The target was a PqqD family protein from Sulfolobales: MNFEDVKDKKPKKIGELIDRSEESDNYIVKVAEDKVYELAPIAYYIWAMCDGNRSVDEIVNELSKEANLDISQVRDPVVMVLDELEKASLITF

The starting design was a 90-residue minibinder: NPPTLKEIFLALAIVMEIKRERGSKLSFEELLEELYEAVAAGKAADLTGEQIRAVRIAFIAVYIRILEMEQYLREKEEERRGGRRKKRFQ

In silico complex, binder last:
Amino acid sequence: MNFEDVKDKKPKKIGELIDRSEESDNYIVKVAEDKVYELAPIAYYIWAMCDGNRSVDEIVNELSKEANLDISQVRDPVVMVLDELEKASLITF
Amino acid sequence: NPPTLKEIFLALAIVMEIKRERGSKLSFEELLEELYEAVAAGKAADLTGEQIRAVRIAFIAVYIRILEMEQYLREKEEERRGGRRKKRFQ
């Protein structure tokens, strides 16, 4: 997945937050009656931003500001996490 | 102390730079796993201290685990009963 290919797309999260793991501080997201995912904080944070109304470019910009990092330090990591979320069927473009 | 969002992104960027510099054809996850194993075995002499720290942070931060609902409920009940079980990878 390349940033240029997805920058204007508006990913939409699948599932709902149902719990926090007490052991790992990870987030528990339910997608279907029998499907649950345990997400580390960065995966959860990006998943939660995927509301169908924010483009990938906007997500990168918001995270750059939130992390107080230059966009060039955030872009590729964010796209990599979005790729993992899509592979797991936790977001759709 | 969990890493901050800034620390996570910096760690991810450092590992991605290692991948680029090596010309590695491994996926990010494959390379990260290989680097983490080398760090754990004390065989990361070619990595700086900053890179080693980044590998450790990145390995924990990019984590997605698929569970069946039955497995989740079983793990939650075990957590509730025995509650204070140590994390396996520390």

The site spanned the target's helices and a neighboring strand. The binder's first helix lay across a largely hydrophobic patch formed by target Ile42, Leu63, Ala67, Leu69, Val74, Pro77 and Val78. A short binder strand paired with the backbone of target Val36 and Glu38, and the binder's fourth helix reached target Ile18 and Asp19. Every structure here was computed, and every outcome was inferred from those models without any measurement.

Round 1 replaced binder leucine 5 with phenylalanine and leucine 10 with alanine, both in the first helix. Leu5 had rested against target Ile42, Glu66 and Ala67, and Leu10 against target Leu69. The pair was predicted to be harmful, and the starting design remained the incumbent, or best so far. The variant could not be placed reliably, and neither replacement could be blamed individually.

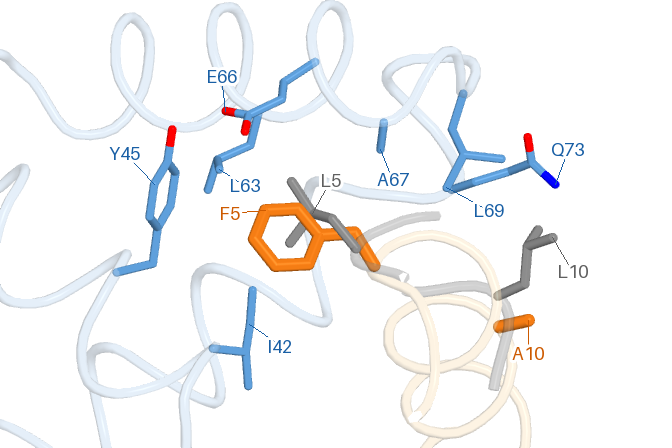
Leucine 5 to phenylalanine and leucine 10 to alanine, with old side chains gray, new ones orange, and target residues, including Ile42, Ala67 and Leu69, blue. Here and below, any dashes link polar atoms that lie close in one sampled model; the description keeps to bonds found in a majority of the models.

Round 2 changed arginine 65 to valine in the binder's strand. The arginine had met target Glu38 through packing, a backbone hydrogen bond and a salt bridge. The replacement was predicted to be harmless, but a tie left the incumbent in place. Valine only grazed Glu38, suggesting that the salt bridge was dispensable.

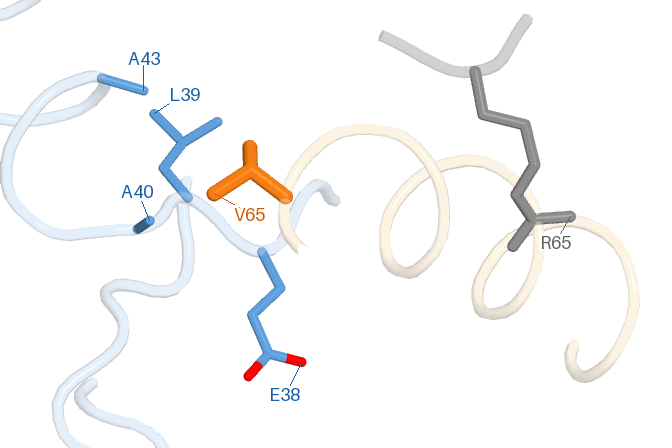
Arginine 65 to valine near target Glu38, with the old binder overlaid on the new pose.

In round 3, binder leucine 5 went to alanine, shortening the side chain beside target Ile42, Glu66 and Ala67. This was predicted to be harmful. No trustworthy pose emerged, though a lone methyl group plausibly covered too little of that surface.

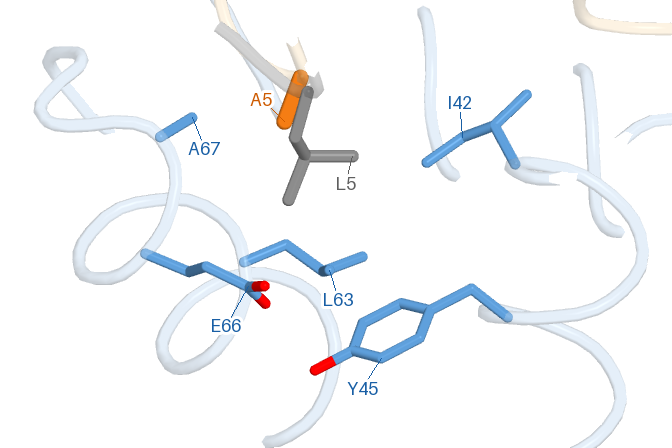
Leucine 5 to alanine beside target Ile42, Glu66 and Ala67.

Round 4 combined lysine 6 to tryptophan with alanine 13 to asparagine in the binder's first helix. Lys6 had leaned on target Leu69, while Ala13 had skimmed target Gln73 and Pro77. Together they were predicted to be harmless, and neither was kept. Trp6 reached target Ala67 as well as Leu69, and Asn13 packed against Gln73 and Pro77, hydrogen bonding to the Gln73 backbone. Binder Arg65 lost its packing on target Glu38, and the added contacts brought no net gain.

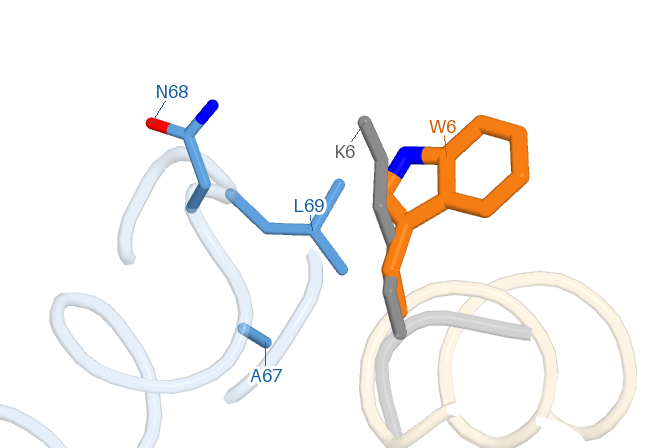
Lysine 6 to tryptophan near target Ala67, Asn68 and Leu69.

Round 5 took binder lysine 6 to phenylalanine, again beside target Leu69. The prediction was that this would be very harmful. With no dependable pose, the contacts could not explain why one aromatic fared so much worse than tryptophan had alongside Asn13.

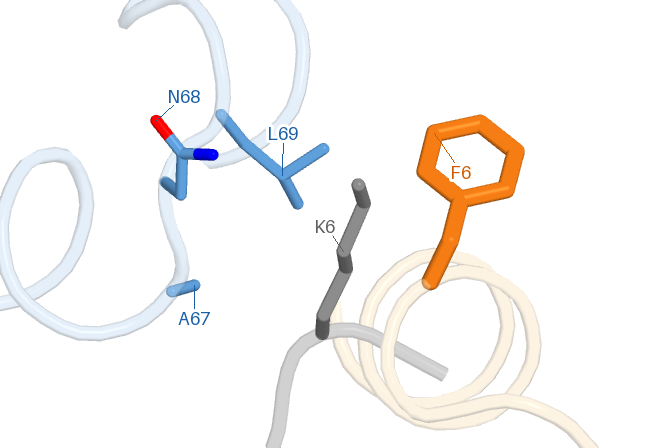
Lysine 6 to phenylalanine, overlaid on the earlier pose near target Ala67 and Leu69.

Round 6 changed arginine 85 to lysine in a binder loop that only brushed target Glu23. The swap was predicted to be harmless. Lysine kept the charge and made no lasting contact, as might be expected at the fringe of the site.

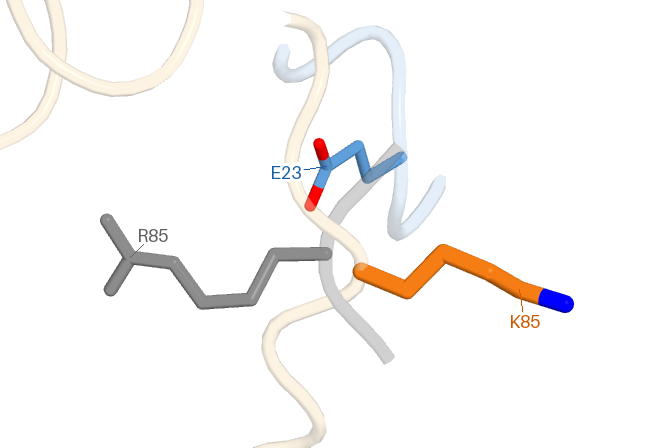
Arginine 85 to lysine near target Glu23.

Round 7 moved to the binder's third helix, changing alanine 61 to lysine. The alanine had made only glancing contact with target Ala40, Ile42 and Ala43. Lysine was predicted to be harmful. The pose was uncertain, but a charge may have suited this nonpolar spot poorly.

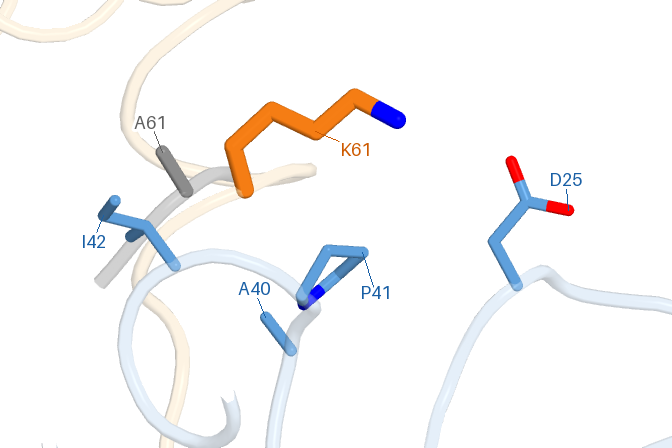
Alanine 61 to lysine near target Asp25, Ala40, Pro41 and Ile42.

Round 8 changed binder alanine 61 to tryptophan, at the same loose contact with target Ala40, Ile42 and Ala43. Predicted to be very helpful, this replacement gave a new incumbent. Trp61 packed against target Pro41 and Ile42 and formed a backbone hydrogen bond with Ile42. The broad ring and backbone pairing probably outweighed the packing lost between binder Ile64 and target Leu39, and between binder Arg65 and target Glu38.

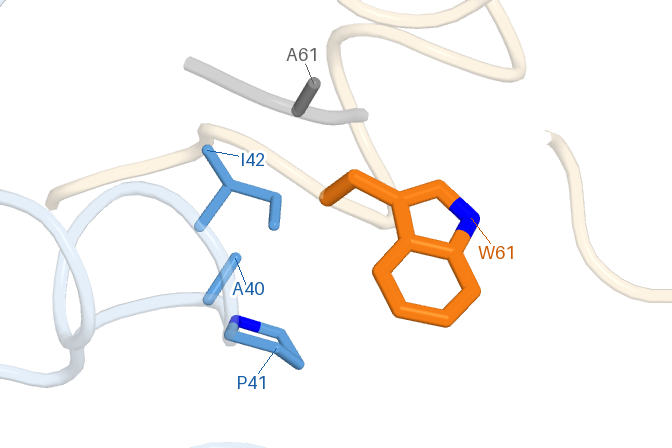
Alanine 61 to tryptophan beside target Ala40, Pro41 and Ile42.

With Trp61 carried forward, round 9 changed binder lysine 6 to valine at its contact with target Leu69. Valine was predicted to be very harmful. It still touched Leu69, as binder Phe9 now did too, but binder Leu5 lost target Ile42. Valine's branching is unfavorable in helices, although that could not account for the earlier phenylalanine result.

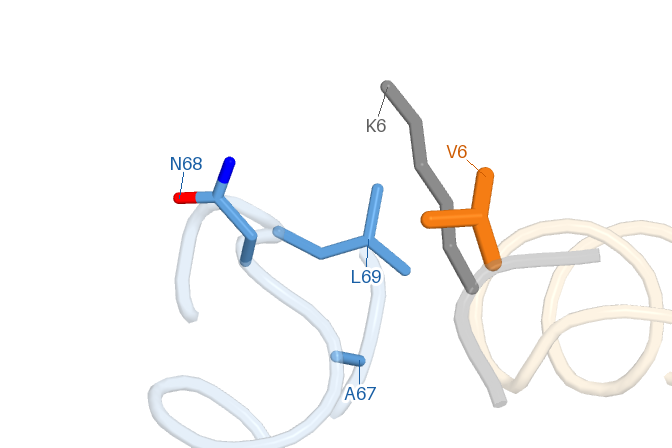
Lysine 6 to valine near target Ala67, Asn68 and Leu69.

Round 10 changed phenylalanine 9 to glutamine in the binder's first helix. The ring had nestled among target Leu63, Ala67, Val74, Pro77 and Val78. Its replacement was predicted to be very harmful, and no convincing pose remained. A polar amide was probably a poor match for so greasy a pocket.

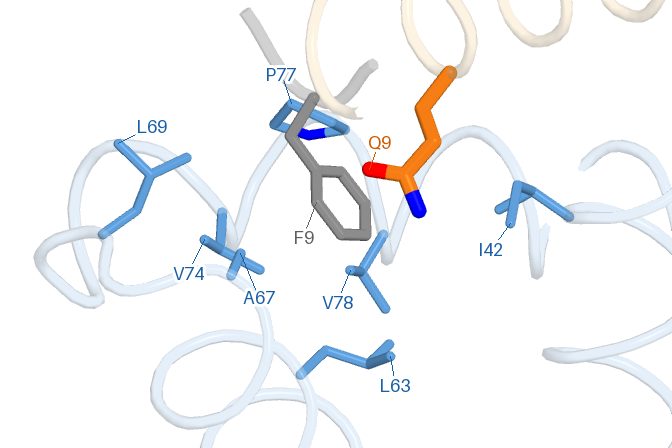
Phenylalanine 9 to glutamine, overlaid on the earlier pose among target Leu63, Val74, Pro77 and Val78.

Round 11 took binder leucine 5 to lysine, where it had met target Ile42, Glu66 and Ala67. This was predicted to be harmless. Lysine lay against target Tyr45 and Ala67 and formed a salt bridge with Glu66, while binder Phe9 lost target Val74 and Pro77. Unlike alanine, lysine apparently had the length and charge to make compensating contacts.

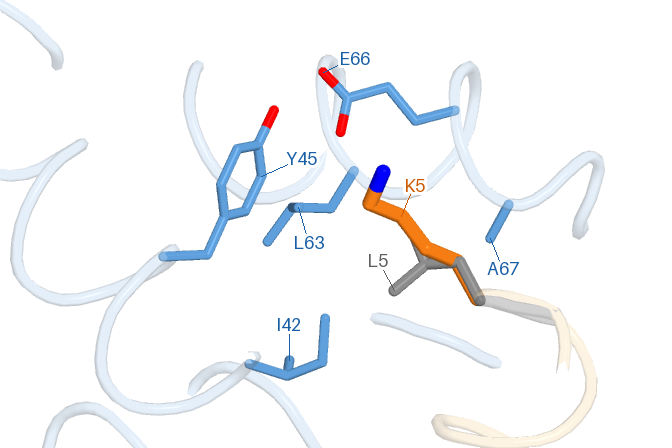
Leucine 5 to lysine near target Tyr45, Glu66 and Ala67.

Round 12 changed isoleucine 66 to glutamate in the binder's strand, where it had rested on target Tyr37. The replacement was predicted to be helpful and joined Trp61 in the incumbent. Glutamate kept the Tyr37 contact and added packing and a salt bridge with target Lys35. That charge pairing was the likely benefit.

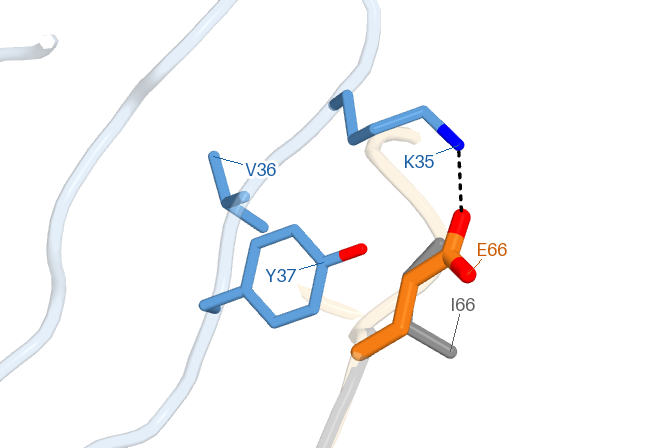
Isoleucine 66 to glutamate beside target Lys35, Val36 and Tyr37.

Round 13 returned binder tryptophan 61 to alanine, removing the ring from target Pro41 and Ile42. The reversal was predicted to be very harmful. Alanine hardly reached those residues and the backbone hydrogen bond to Ile42 disappeared, a loss that renewed packing by binder Ile64 evidently could not offset.

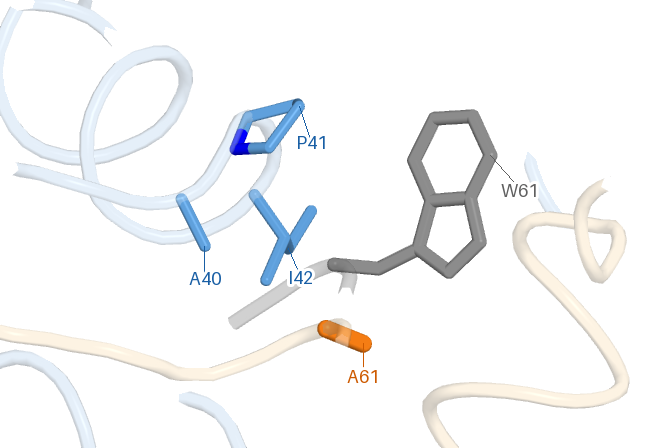
Tryptophan 61 to alanine beside target Ala40, Pro41 and Ile42.

Round 14 paired binder tryptophan 61 to alanine with glutamate 68 to threonine. Trp61 had covered target Pro41 and Ile42, whereas Glu68, in the strand, had no consistent partner. The combination was predicted to be very harmful. Thr68 touched target Asp34, but Ala61 again sat loosely, and binder Glu66 lost its salt bridge to target Lys35. Threonine offered no apparent rescue.

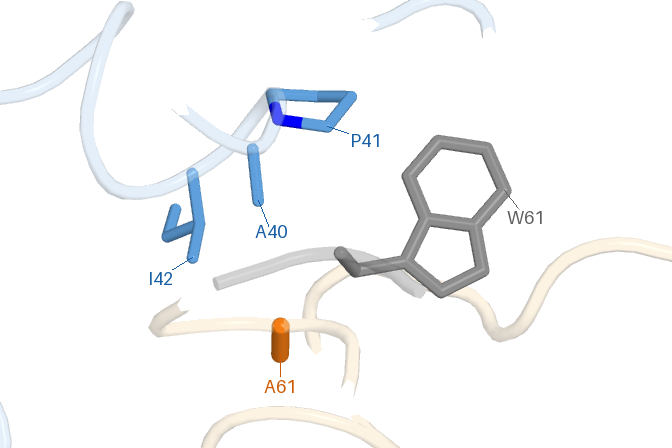
Tryptophan 61 to alanine, with target Ala40, Pro41 and Ile42 drawn.

Round 15 changed leucine 12 to valine in the binder's first helix, over target Pro77 and Met80. The smaller residue was predicted to be harmless. It kept Pro77 but no longer reached Met80, suggesting some slack at this edge of the patch.

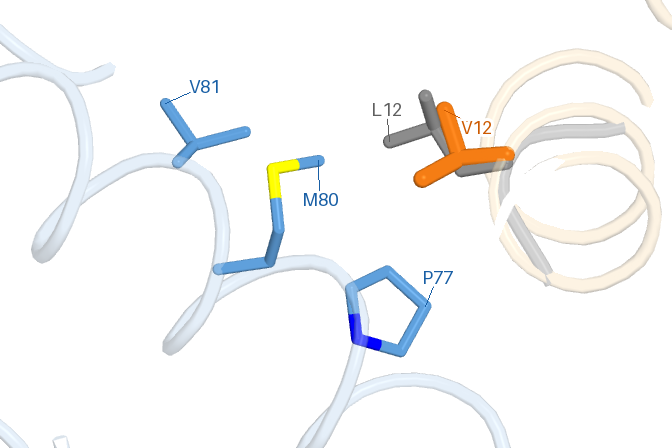
Leucine 12 to valine near target Pro77, Met80 and Val81.

Round 16 took binder arginine 85 to glutamate in the loop, which now lightly touched target Glu22. Reversing the charge was predicted to be harmless. Like lysine before it, glutamate found no stable partner, so this position probably contributed little.

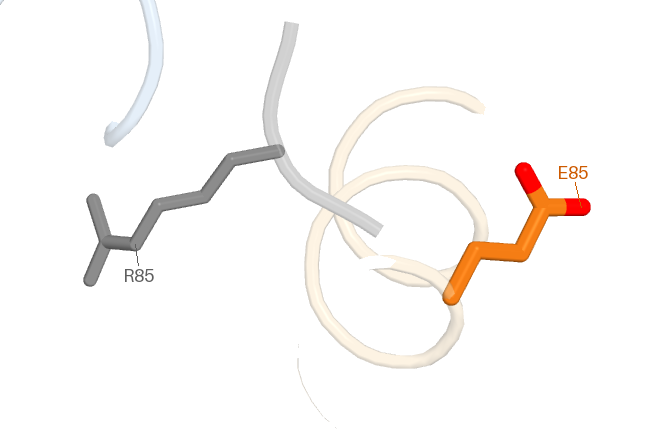
Arginine 85 to glutamate, with the old binder overlaid on the new pose and no target residue close enough to draw.

Round 17 changed isoleucine 60 to glycine in the binder's third helix, just within reach of target Asn26, Ala40 and Pro41. Removing the side chain was predicted to be harmless. Glycine skirted the same residues, implying that isoleucine had supplied little packing.

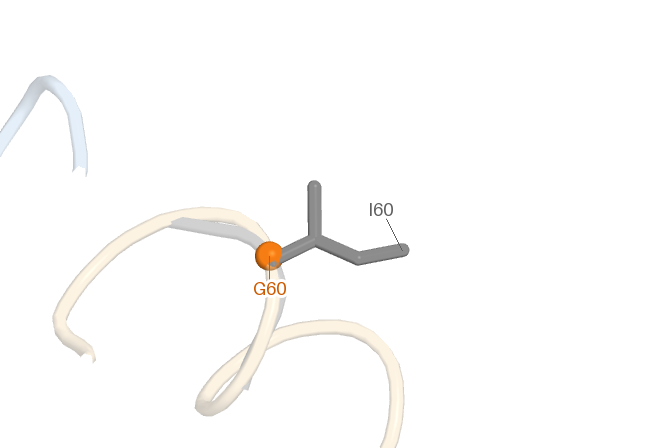
Isoleucine 60 to glycine, with no target residue close enough to draw.

Round 18 combined binder glutamate 29 to asparagine with tryptophan 61 to alanine. Glu29, in the second helix, had pressed against the similarly charged target Glu84, and Trp61 against target Pro41 and Ile42. The pair was predicted to be helpful, and both entered the incumbent. Asn29 still touched Glu84, while Ala61 now packed on Ile42 and made backbone hydrogen bonds with target Ile42 and Ala43. Binder Val62 gained target Ile42 and Val81, and binder Ile64 regained target Leu39.

Round 13 had tested Ala61 alone on the same incumbent, so the difference lay in Asn29. Removing the charge repulsion may have let the binder settle close enough for alanine to fit. Asn29 was never tested with Trp61.

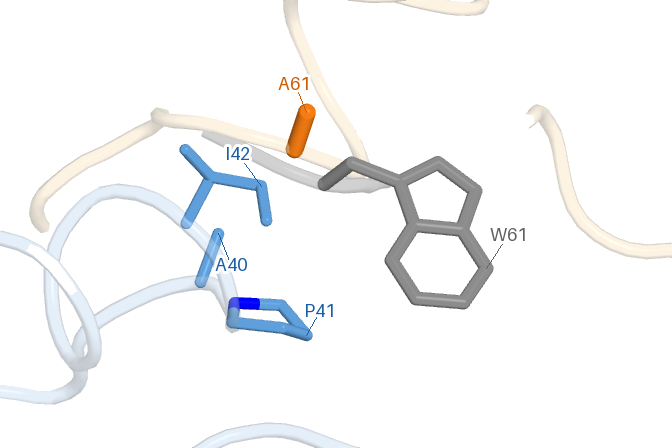
Tryptophan 61 to alanine near target Ala40, Pro41 and Ile42.

Round 19 changed binder phenylalanine 9 to methionine and isoleucine 60 to glutamate. Phe9 had contacted target Leu63, Ala67, Leu69, Val74, Pro77 and Val78, while Ile60 had grazed target Ala40 and Pro41. These replacements were predicted to be harmless and were not kept. Met9 retained Leu69, Val74 and Val78, and Glu60 stayed peripheral. Methionine probably preserved the hydrophobic character that glutamine had lacked.

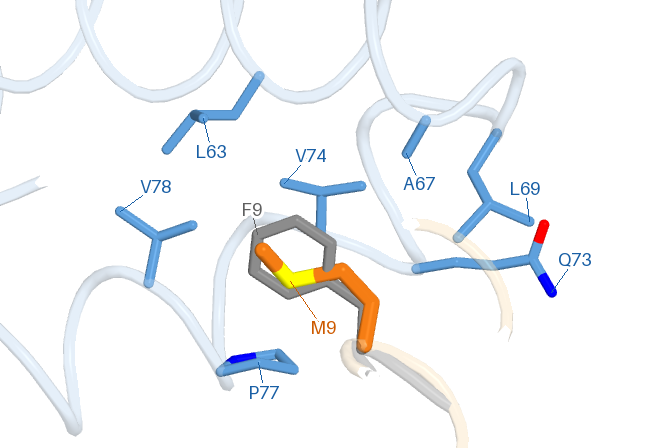
Phenylalanine 9 to methionine among target Leu69, Val74 and Val78.

The best design overall came from round 18: NPPTLKEIFLALAIVMEIKRERGSKLSFNELLEELYEAVAAGKAADLTGEQIRAVRIAFIAVYIRELEMEQYLREKEEERRGGRRKKRFQ

It differed from the start only by glutamate 29 to asparagine and isoleucine 66 to glutamate. Together these were predicted to be very helpful, and the interface was modelled with confidence.

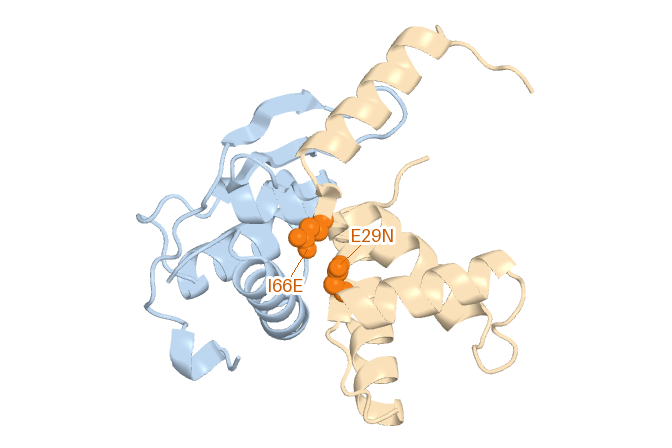
The final complex, with the target pale blue, the binder pale orange, and side chains that differ from the start as orange spheres.

Across the series, the predictions favored a large hydrophobic side chain at binder position 9, in the pocket around target Val74 and Val78, and disfavored glutamine there. Position 5 accepted leucine or lysine, while alanine seemed too short. Position 6 was safest as lysine: phenylalanine and valine were predicted to be very harmful, and tryptophan was tolerated in its only test, alongside Asn13.

The models also favored backbone hydrogen bonding from binder position 61 to target Ile42, achieved with tryptophan, or with alanine once position 29 was asparagine. Lysine at 61 was disfavored. Along the binder's paired strand, they preferred glutamate at 66, facing target Lys35, and opposite target Glu84 they preferred a neutral residue at 29 to another acid. Binder positions 12, 60, 65 and 85 tolerated what was tried. The fourth helix's contacts, including binder Tyr72 and Lys76 with target Asp19, appeared in both the starting and final models, but their importance went untested.